Antibody Fv design against a MerR regulator

The target is a DNA-binding transcriptional MerR regulator from Actinomycetota.

Target sequence: MDETGKLLQIGDVAERVGLSLRTVRYYEEQGLLTPESRTAGGFRLFSELQVDRLALIKQMKPLGFTIQEMRELLDARDQLQAAGPDARAAARELLSRYADDAAKRCAKLQEQLRQAEGLADQLRAEAG

Starting Fv, numbered sequentially along each chain: VH: QVQLVQSGAEVKKPGASVKVSCKASGYDVAVRRFHWVRQAPGQGLEWMGETGPGDSYTTYNEKFKGKATMTRDTSTSTAYMELSSLRSEDTAVYYCTITAYKALTPAYWGQGTLVTVSS VL: DIVMTQTPLSLSVTPGQPASISCRSSQSLEDFGGNNLLEWYLQKPGQSPKLLIYKVSNRFSGVPDRFSGSGSGTGFTLKISRVEAEDVGVYYCFQSLILPFTFGGGTKLEIK

Modelled complex:
Amino acid sequence: MDETGKLLQIGDVAERVGLSLRTVRYYEEQGLLTPESRTAGGFRLFSELQVDRLALIKQMKPLGFTIQEMRELLDARDQLQAAGPDARAAARELLSRYADDAAKRCAKLQEQLRQAEGLADQLRAEAG
Amino acid sequence: QVQLVQSGAEVKKPGASVKVSCKASGYDVAVRRFHWVRQAPGQGLEWMGETGPGDSYTTYNEKFKGKATMTRDTSTSTAYMELSSLRSEDTAVYYCTITAYKALTPAYWGQGTLVTVSS
Amino acid sequence: DIVMTQTPLSLSVTPGQPASISCRSSQSLEDFGGNNLLEWYLQKPGQSPKLLIYKVSNRFSGVPDRFSGSGSGTGFTLKISRVEAEDVGVYYCFQSLILPFTFGGGTKLEIK
């Protein structure tokens, strides 16, 4: 989604998403974020679409996805708007695989949470 | 099964250009990234760049910016690499390669295209 | 750019004996989930490279189990438990964490 004429410098992008400037620059250097344009002074400008991509990346990181998995997922999302029906179908299938993977990673985190809560309960009981 | 077939060997004079093609067939190639790797005679492998699916983007190794132009035609599942202003040091085998599910790294390789630049 | 340094540059191995190839990176190859994005390729004489190992230790489809990989951070090893004649070629490590992606200089394996 393109915001009409609204562009943000990297510092404003970082603030909007709640990430450090260093982290946003890292994602740009790895090709997950691409400046829309530059100012006359050379400052990078980013669209609202790039902010949305960062927000998604932020959700994937705690689940332990690799940077290459993030790139593949973002590519697949872009291909949902592809002109060819075969490309769109391939994209939907890939996104379905990532949804299943994310669910599995969520289940692992939920089990870890249950184990941690059990430990906390045990320690409280022992302390009396 | 993924297969990559590259265009044939080329002999070019300095200053000319060449366009190498790489046709992919097989499961879900439309959402895969193409990479290009060169190997100069008797030398190792050197990553040149990658092209994402659709209109997304191409990322070049800075060494090859201005030398190489990488494109793809999704309707034919074909990737292209054009080398401009050829010099003798551009003589090399050029491989196209495509990522595989789970590996997400160059996994399926074309047969290579020898480009020879000589007077 | 991440520099990938392989040792040895070449080795000559008696069939049936083990071989070990080292790759060191100038920076850590560890990504967010603790995965290290380090791959191994084999280029047999006259052939295109073939993927052997991805993410340090995962064998690609069709790769014999005599090939194994290990390591983390900046140091990685490819081991062949029993070298066979078809293992002859040049082995390359490769990192896919930080653009531009880079290969090691190669290790030539020969049979003596």

Every structure and binding outcome here is computed, and none is measured.

Step 1. Heavy R33Y replaces an arginine that forms a salt bridge with target Asp75 and lies against the like-charged target Arg71. The substitution is predicted to leave binding about unchanged. Tyrosine touches and hydrogen-bonds to both residues, so losing the salt bridge may be offset by removing the repulsion. The starting design remains the baseline.

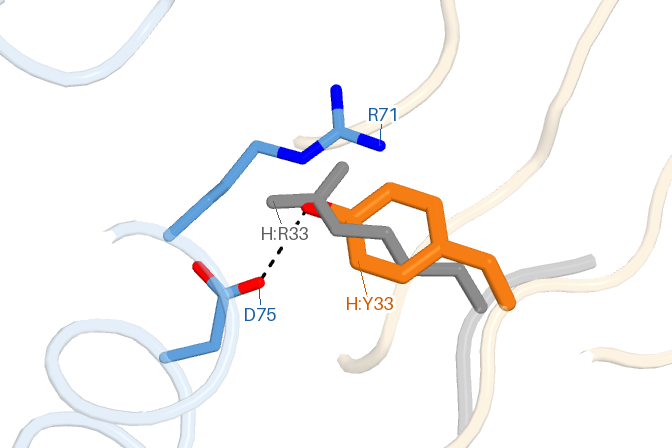
Heavy R33Y beside target Arg71 and Asp75, with the old side chain gray, the new one orange and target residues blue. Here and below, any dashes link polar atoms that lie close in one sampled model; only those that persist from model to model count as bonds in the text.

Step 2. Light L37Y changes a leucine resting against target Thr66. Carrying it, the binder is predicted to be greatly impaired relative to the baseline. The complex cannot be modelled reliably, perhaps because a ring fits poorly beside this target loop. Leucine stays.

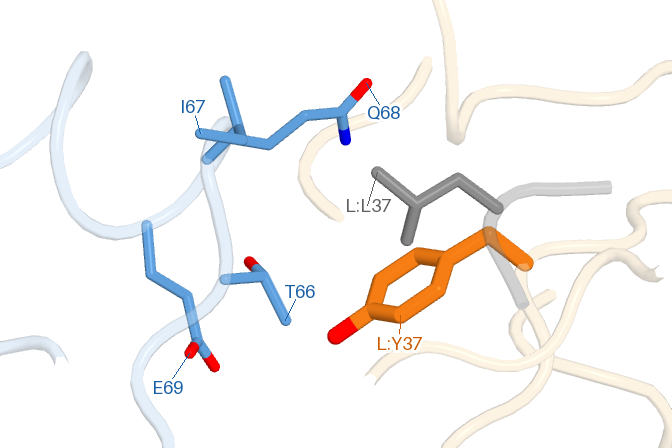
Light L37Y near target Thr66, Ile67, Gln68 and Glu69.

Step 3. Light D31Y replaces an aspartate that touches target Thr66 and Ile67 and hydrogen-bonds to the Ile67 backbone. Predicted binding is much weaker, and the substitution is dropped. No dependable binding mode emerges; a large ring may be unable to reproduce the short side chain's backbone bond.

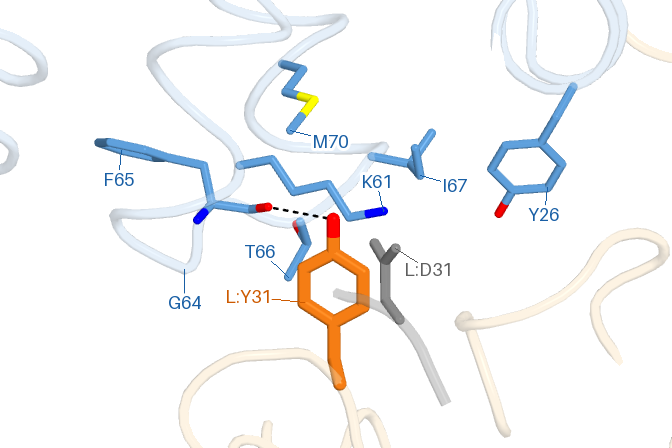
Light D31Y near target Phe65, Thr66 and Ile67.

Step 4. This step combines heavy A30P + G54R with light F32Y + G33E. Heavy Ala30 contacts target Ala87, and heavy Gly54 grazes target Gln79. Light Phe32 lies against target Tyr26, Tyr27, Lys61 and Met70, while light Gly33 brushes target Gly64. Predicted recognition of the target is far poorer. The variant's placement is too uncertain to single out any substitution, and none is kept.

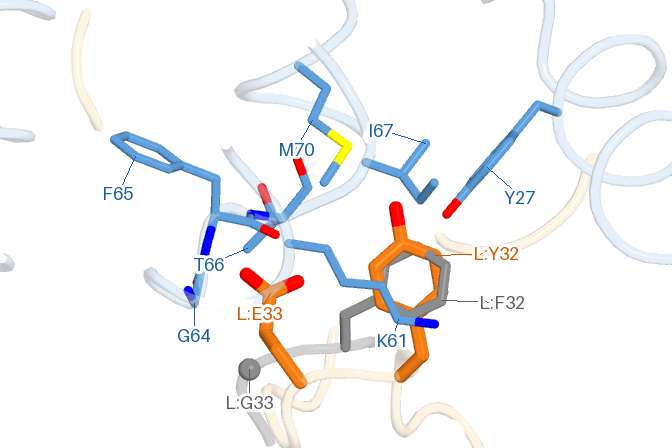
Light F32Y + G33E near target Tyr27, Lys61, Gly64 and Met70.

Step 5. Heavy R32F + light D31E alters an arginine paired with target Glu72 and close to target Arg97, along with the aspartate bonded to the target Ile67 backbone. Predicted affinity declines from the baseline, which stands. Light Glu31 preserves the aspartate's contacts, but heavy Phe32 only leans on target Glu72, and light Leu99 loses target Gln30. The missing salt bridge is a plausible cause, though it is not isolated.

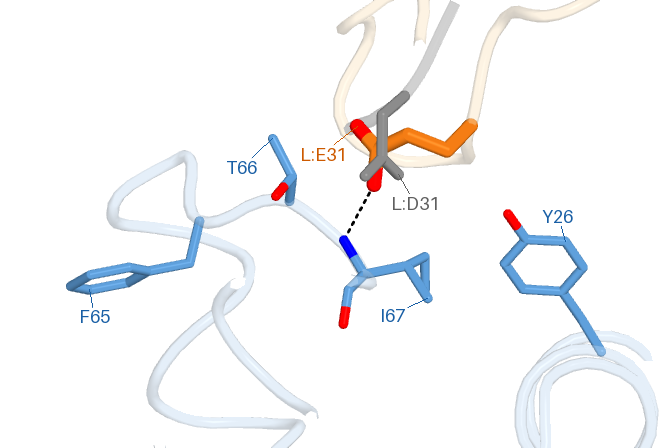
Light D31E beside target Thr66 and Ile67.

Step 6. Light N35G removes a side chain that touches target Thr66. Little effect on affinity is expected. Glycine makes no lasting target contact, which suggests that the asparagine contributes little here. The baseline keeps Asn35.

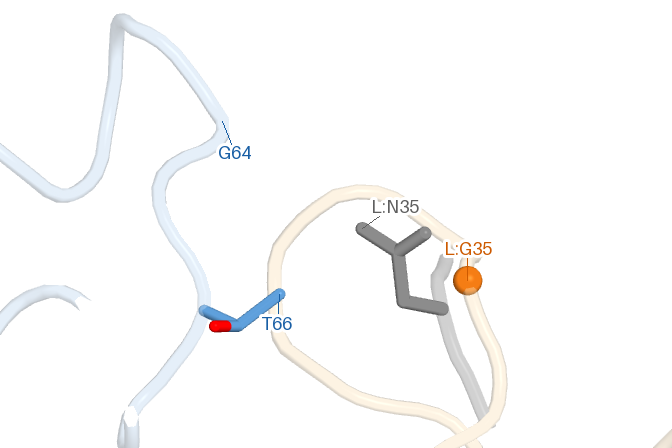
Light N35G near target Gly64 and Thr66.

Step 7. Light L99V + F101I changes a leucine that contacts target Gln30, including through a backbone hydrogen bond, and a phenylalanine at the fringe of target Gln68 and Arg71. The pair is predicted to weaken binding sharply and is discarded. No reliable complex results. Smaller, beta-branched side chains may support CDR-L3 less well, but their effects cannot be separated.

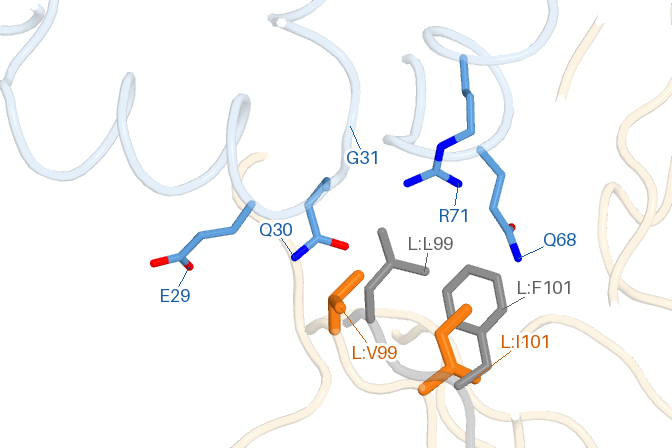
Light L99V + F101I near target Gln30, Gln68 and Arg71.

Step 8. Heavy P53T joins light D31L + F32I + N35H. Heavy Pro53 sits against target Asp75 and Gln79; the light residues cover target Thr66, Ile67 and the patch around Tyr27. With these substitutions, modelled binding falls far below the baseline, which is retained. The binder's position is unresolved. Losing both the aspartate's hydrogen bond and the phenylalanine's ring could contribute.

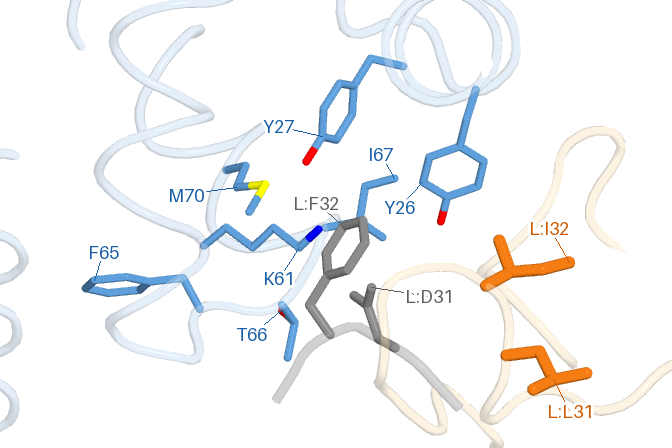
Light F32I + D31L, laid onto the earlier design's pose, near target Tyr26, Tyr27, Thr66 and Ile67.

Step 9. Heavy Y57R + light I98E replaces a tyrosine hydrogen-bonded to the target Gly31 backbone and an isoleucine that skims target Gln30. Predicted binding improves, making this variant the baseline. Heavy Arg57 forms salt bridges with target Asp75 and Asp78, despite approaching target Arg53, and light Asn35 gains a bond to the target Gly64 backbone. Light Glu98 stays peripheral, so charge pairing is the likelier explanation, although neither substitution is tried alone.

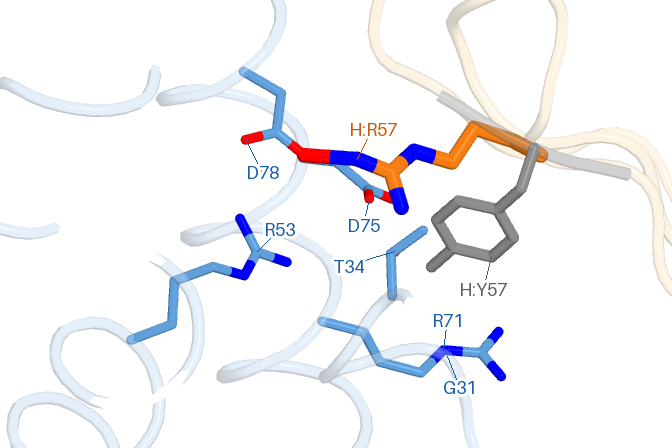
Heavy Y57R with target Gly31, Arg53, Asp75 and Asp78.

Step 10. The substitutions are light F32W + G33A + L37Y + L97Y. In the current baseline, light Phe32 touches target Thr23, Tyr26 and Lys61, and light Gly33 has no consistent partner. Light Leu37 meets target Thr66, and the light Leu97 backbone bonds to target Tyr26. Recognition is predicted to be much poorer, so the set is dropped. Light Trp32 shifts toward target Pro62 and Gly64, and light Tyr97 lacks the backbone bond. Light Tyr37 still reaches Thr66, but step 2 makes it a suspect too.

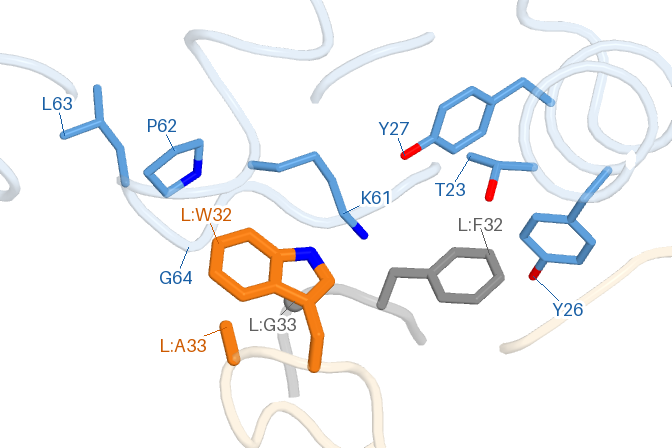
Light F32W + G33A near target Tyr26, Lys61, Pro62 and Gly64.

Step 11. Light L37H again replaces the leucine beside target Thr66. Computed affinity drops below the baseline, and leucine is retained. Histidine keeps that contact, but light Asn35 loses its bond to target Gly64, light Phe32 leaves target Tyr26, and heavy Leu104 leaves target Glu72. Together with step 2, this suggests that a ring here disturbs the surrounding fit.

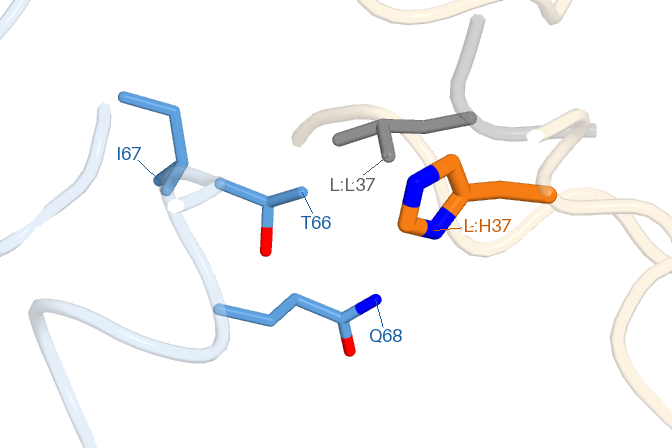
Light L37H beside target Thr66, Ile67 and Gln68.

Step 12. Heavy L104G accompanies light L97H + E98Q + F101Y. Heavy Leu104 lies against target Gln68, Glu69 and Glu72. Light Leu97 bonds to target Tyr26, while light Glu98 and Phe101 only brush the target. The expected effect on affinity is negligible, and the baseline stands. Light His97 adds a hydrogen bond to target Tyr26, and light Tyr101 bonds to target Gln68 and Arg71. These gains may balance the packing that heavy Gly104 gives up.

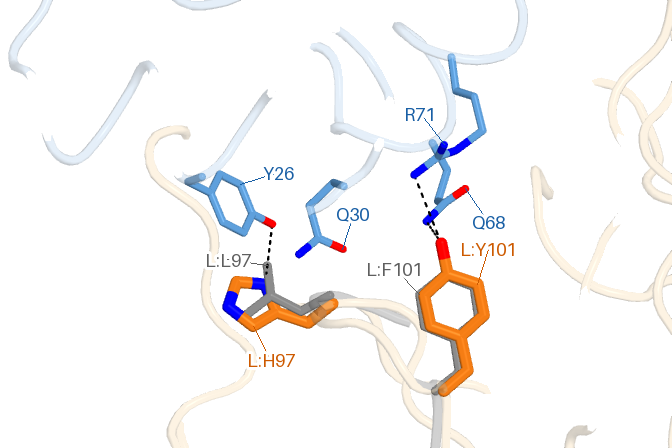
Light L97H + F101Y with target Tyr26, Gln30, Gln68 and Arg71.

Step 13. This step makes heavy Y101F + L104R and light D31Y + K55F. Heavy Tyr101 touches target Arg97, and heavy Leu104 spans target Gln68, Glu69 and Glu72. Light Asp31 now only skirts target residues 65 to 67, and light Lys55 contacts target Thr66. The combination weakens predicted binding and is not kept. Heavy Phe101 and light Tyr31 broaden their contacts, and heavy Arg104 pairs with target Glu69 and Asp101, though near target Arg105. Light Phe55 and Asn35 both lose target Thr66, which may outweigh those additions.

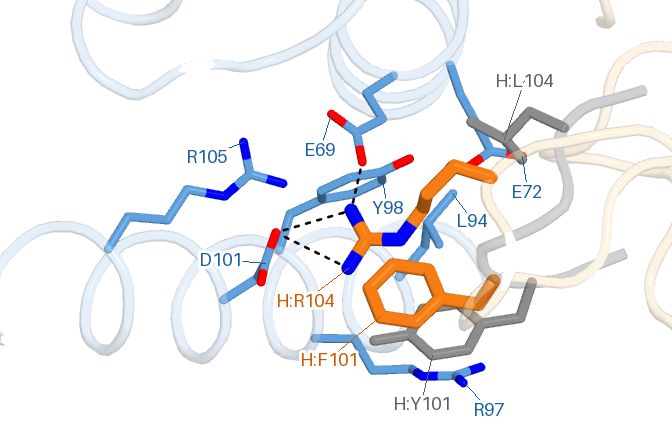
Heavy L104R + Y101F near target Glu69, Leu94, Arg97, Tyr98, Asp101 and Arg105.

Step 14. Heavy L104V shortens the side chain lying on target Gln68, Glu69 and Glu72. Carrying it, the binder is predicted to improve on the baseline, and takes its place. Valine keeps all three contacts. Heavy Tyr101 gains target Tyr98 and a bond to the target Arg97 backbone, while heavy Val31 reaches target Gln79. The compact side chain probably lets neighboring residues settle closer.

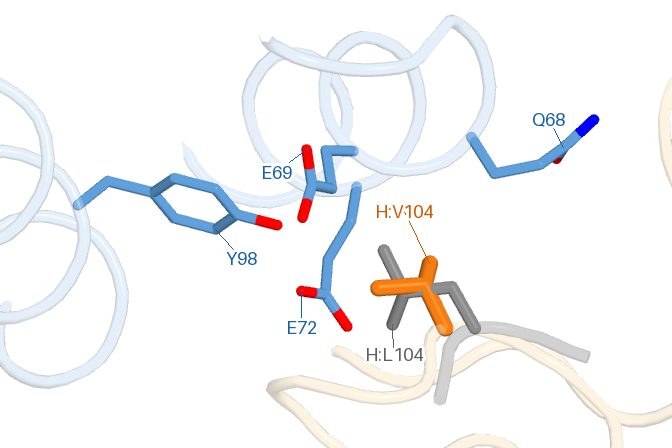
Heavy L104V with target Gln68, Glu69, Glu72 and Tyr98.

Step 15. Heavy A30P + F34M + G54S is combined with light L97R. Heavy Ala30 touches target Ala87, heavy Phe34 has no regular target contact, and heavy Gly54 grazes target Gln79. Light Leu97 bonds through its backbone to target Tyr26. Modelled binding is stronger, and all four enter the baseline. Heavy Pro30 adds a backbone bond to target Gln79, light Arg97 hydrogen-bonds to target Tyr26, and light Asp31 regains its bond to target Ile67. Heavy Met34 and Ser54 make no persistent target contact. The added bonds may explain the gain, but no substitution can be credited alone.

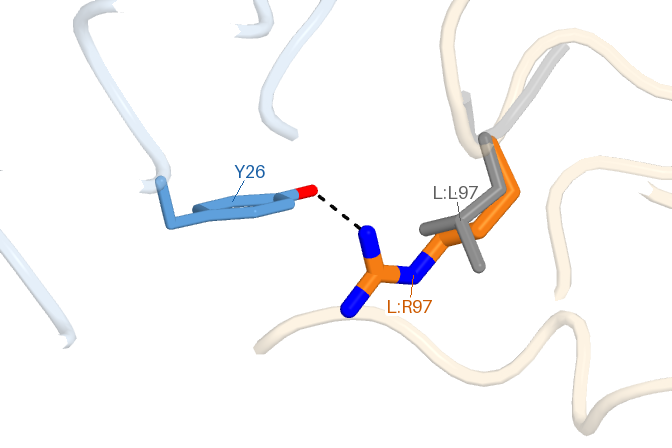
Light L97R beside target Tyr26.

Step 16. Heavy V31L + G52L + R57K is combined with light R97P. Heavy Val31 sits among target Gln79, Ala90, Ala91 and Leu94, while heavy Gly52 has no stable partner. Heavy Arg57 pairs with target Asp75 and Asp78, and light Arg97 bonds to target Tyr26. Predicted recognition is far poorer, and the baseline holds. Heavy Leu31 keeps valine's partners, and light Pro97 bonds to Tyr26 through its backbone. However, heavy Lys57 forms neither salt bridge, and heavy Leu52 hardly reaches Asp75. The lost bridges are a likely contributor.

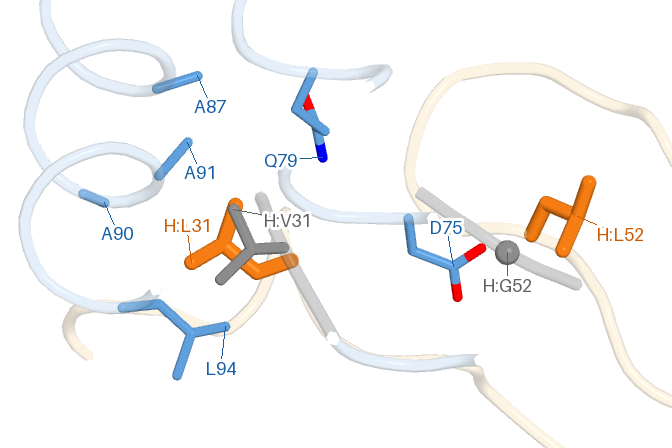
Heavy V31L + G52L near target Asp75, Gln79, Ala90, Ala91 and Leu94.

The best design comes from step 15 and carries heavy A30P + F34M + G54S + Y57R + L104V with light L97R + I98E. Its interface is modelled with confidence, and its predicted binding is far better than the starting design's.

Final sequence: VH: QVQLVQSGAEVKKPGASVKVSCKASGYDVPVRRMHWVRQAPGQGLEWMGETGPSDSRTTYNEKFKGKATMTRDTSTSTAYMELSSLRSEDTAVYYCTITAYKAVTPAYWGQGTLVTVSS VL: DIVMTQTPLSLSVTPGQPASISCRSSQSLEDFGGNNLLEWYLQKPGQSPKLLIYKVSNRFSGVPDRFSGSGSGTGFTLKISRVEAEDVGVYYCFQSRELPFTFGGGTKLEIK

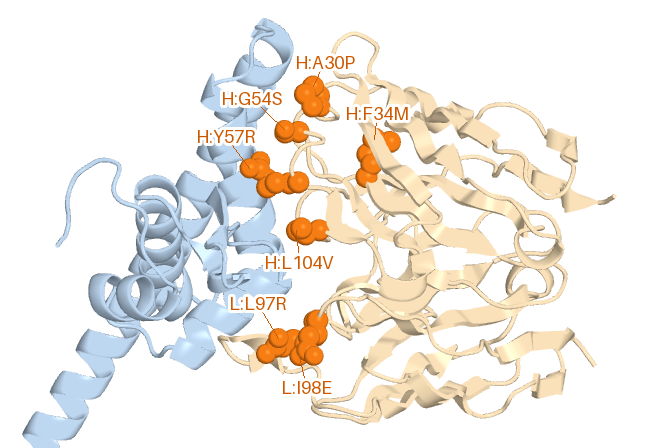
The final complex, with the target pale blue, the binder pale orange and side chains that differ from the start as orange spheres.

The predictions favor a heavy chain that complements the target's charges: Arg57 for target Asp75 and Asp78, Arg32 for target Glu72, and Glu50 for target Arg71. Heavy position 33 accepts arginine or tyrosine. Valine at heavy 104 is preferred to leucine, while heavy Val31 and Tyr101 provide packing around target Leu94.

On the light chain, they favor Asp31 for the target Ile67 backbone, Phe32 for the patch around target Tyr27, and aliphatic Leu37 beside target Thr66. The best design also keeps light Leu99 against target Gln30 and a hydrogen bond from light 97 to target Tyr26. The clearest things to avoid are rings at light 37 and tyrosine at light 31. Replacing light Phe32, light Leu99, heavy Arg32 or heavy Arg57 also looks unfavorable, though that evidence comes only from combined substitutions.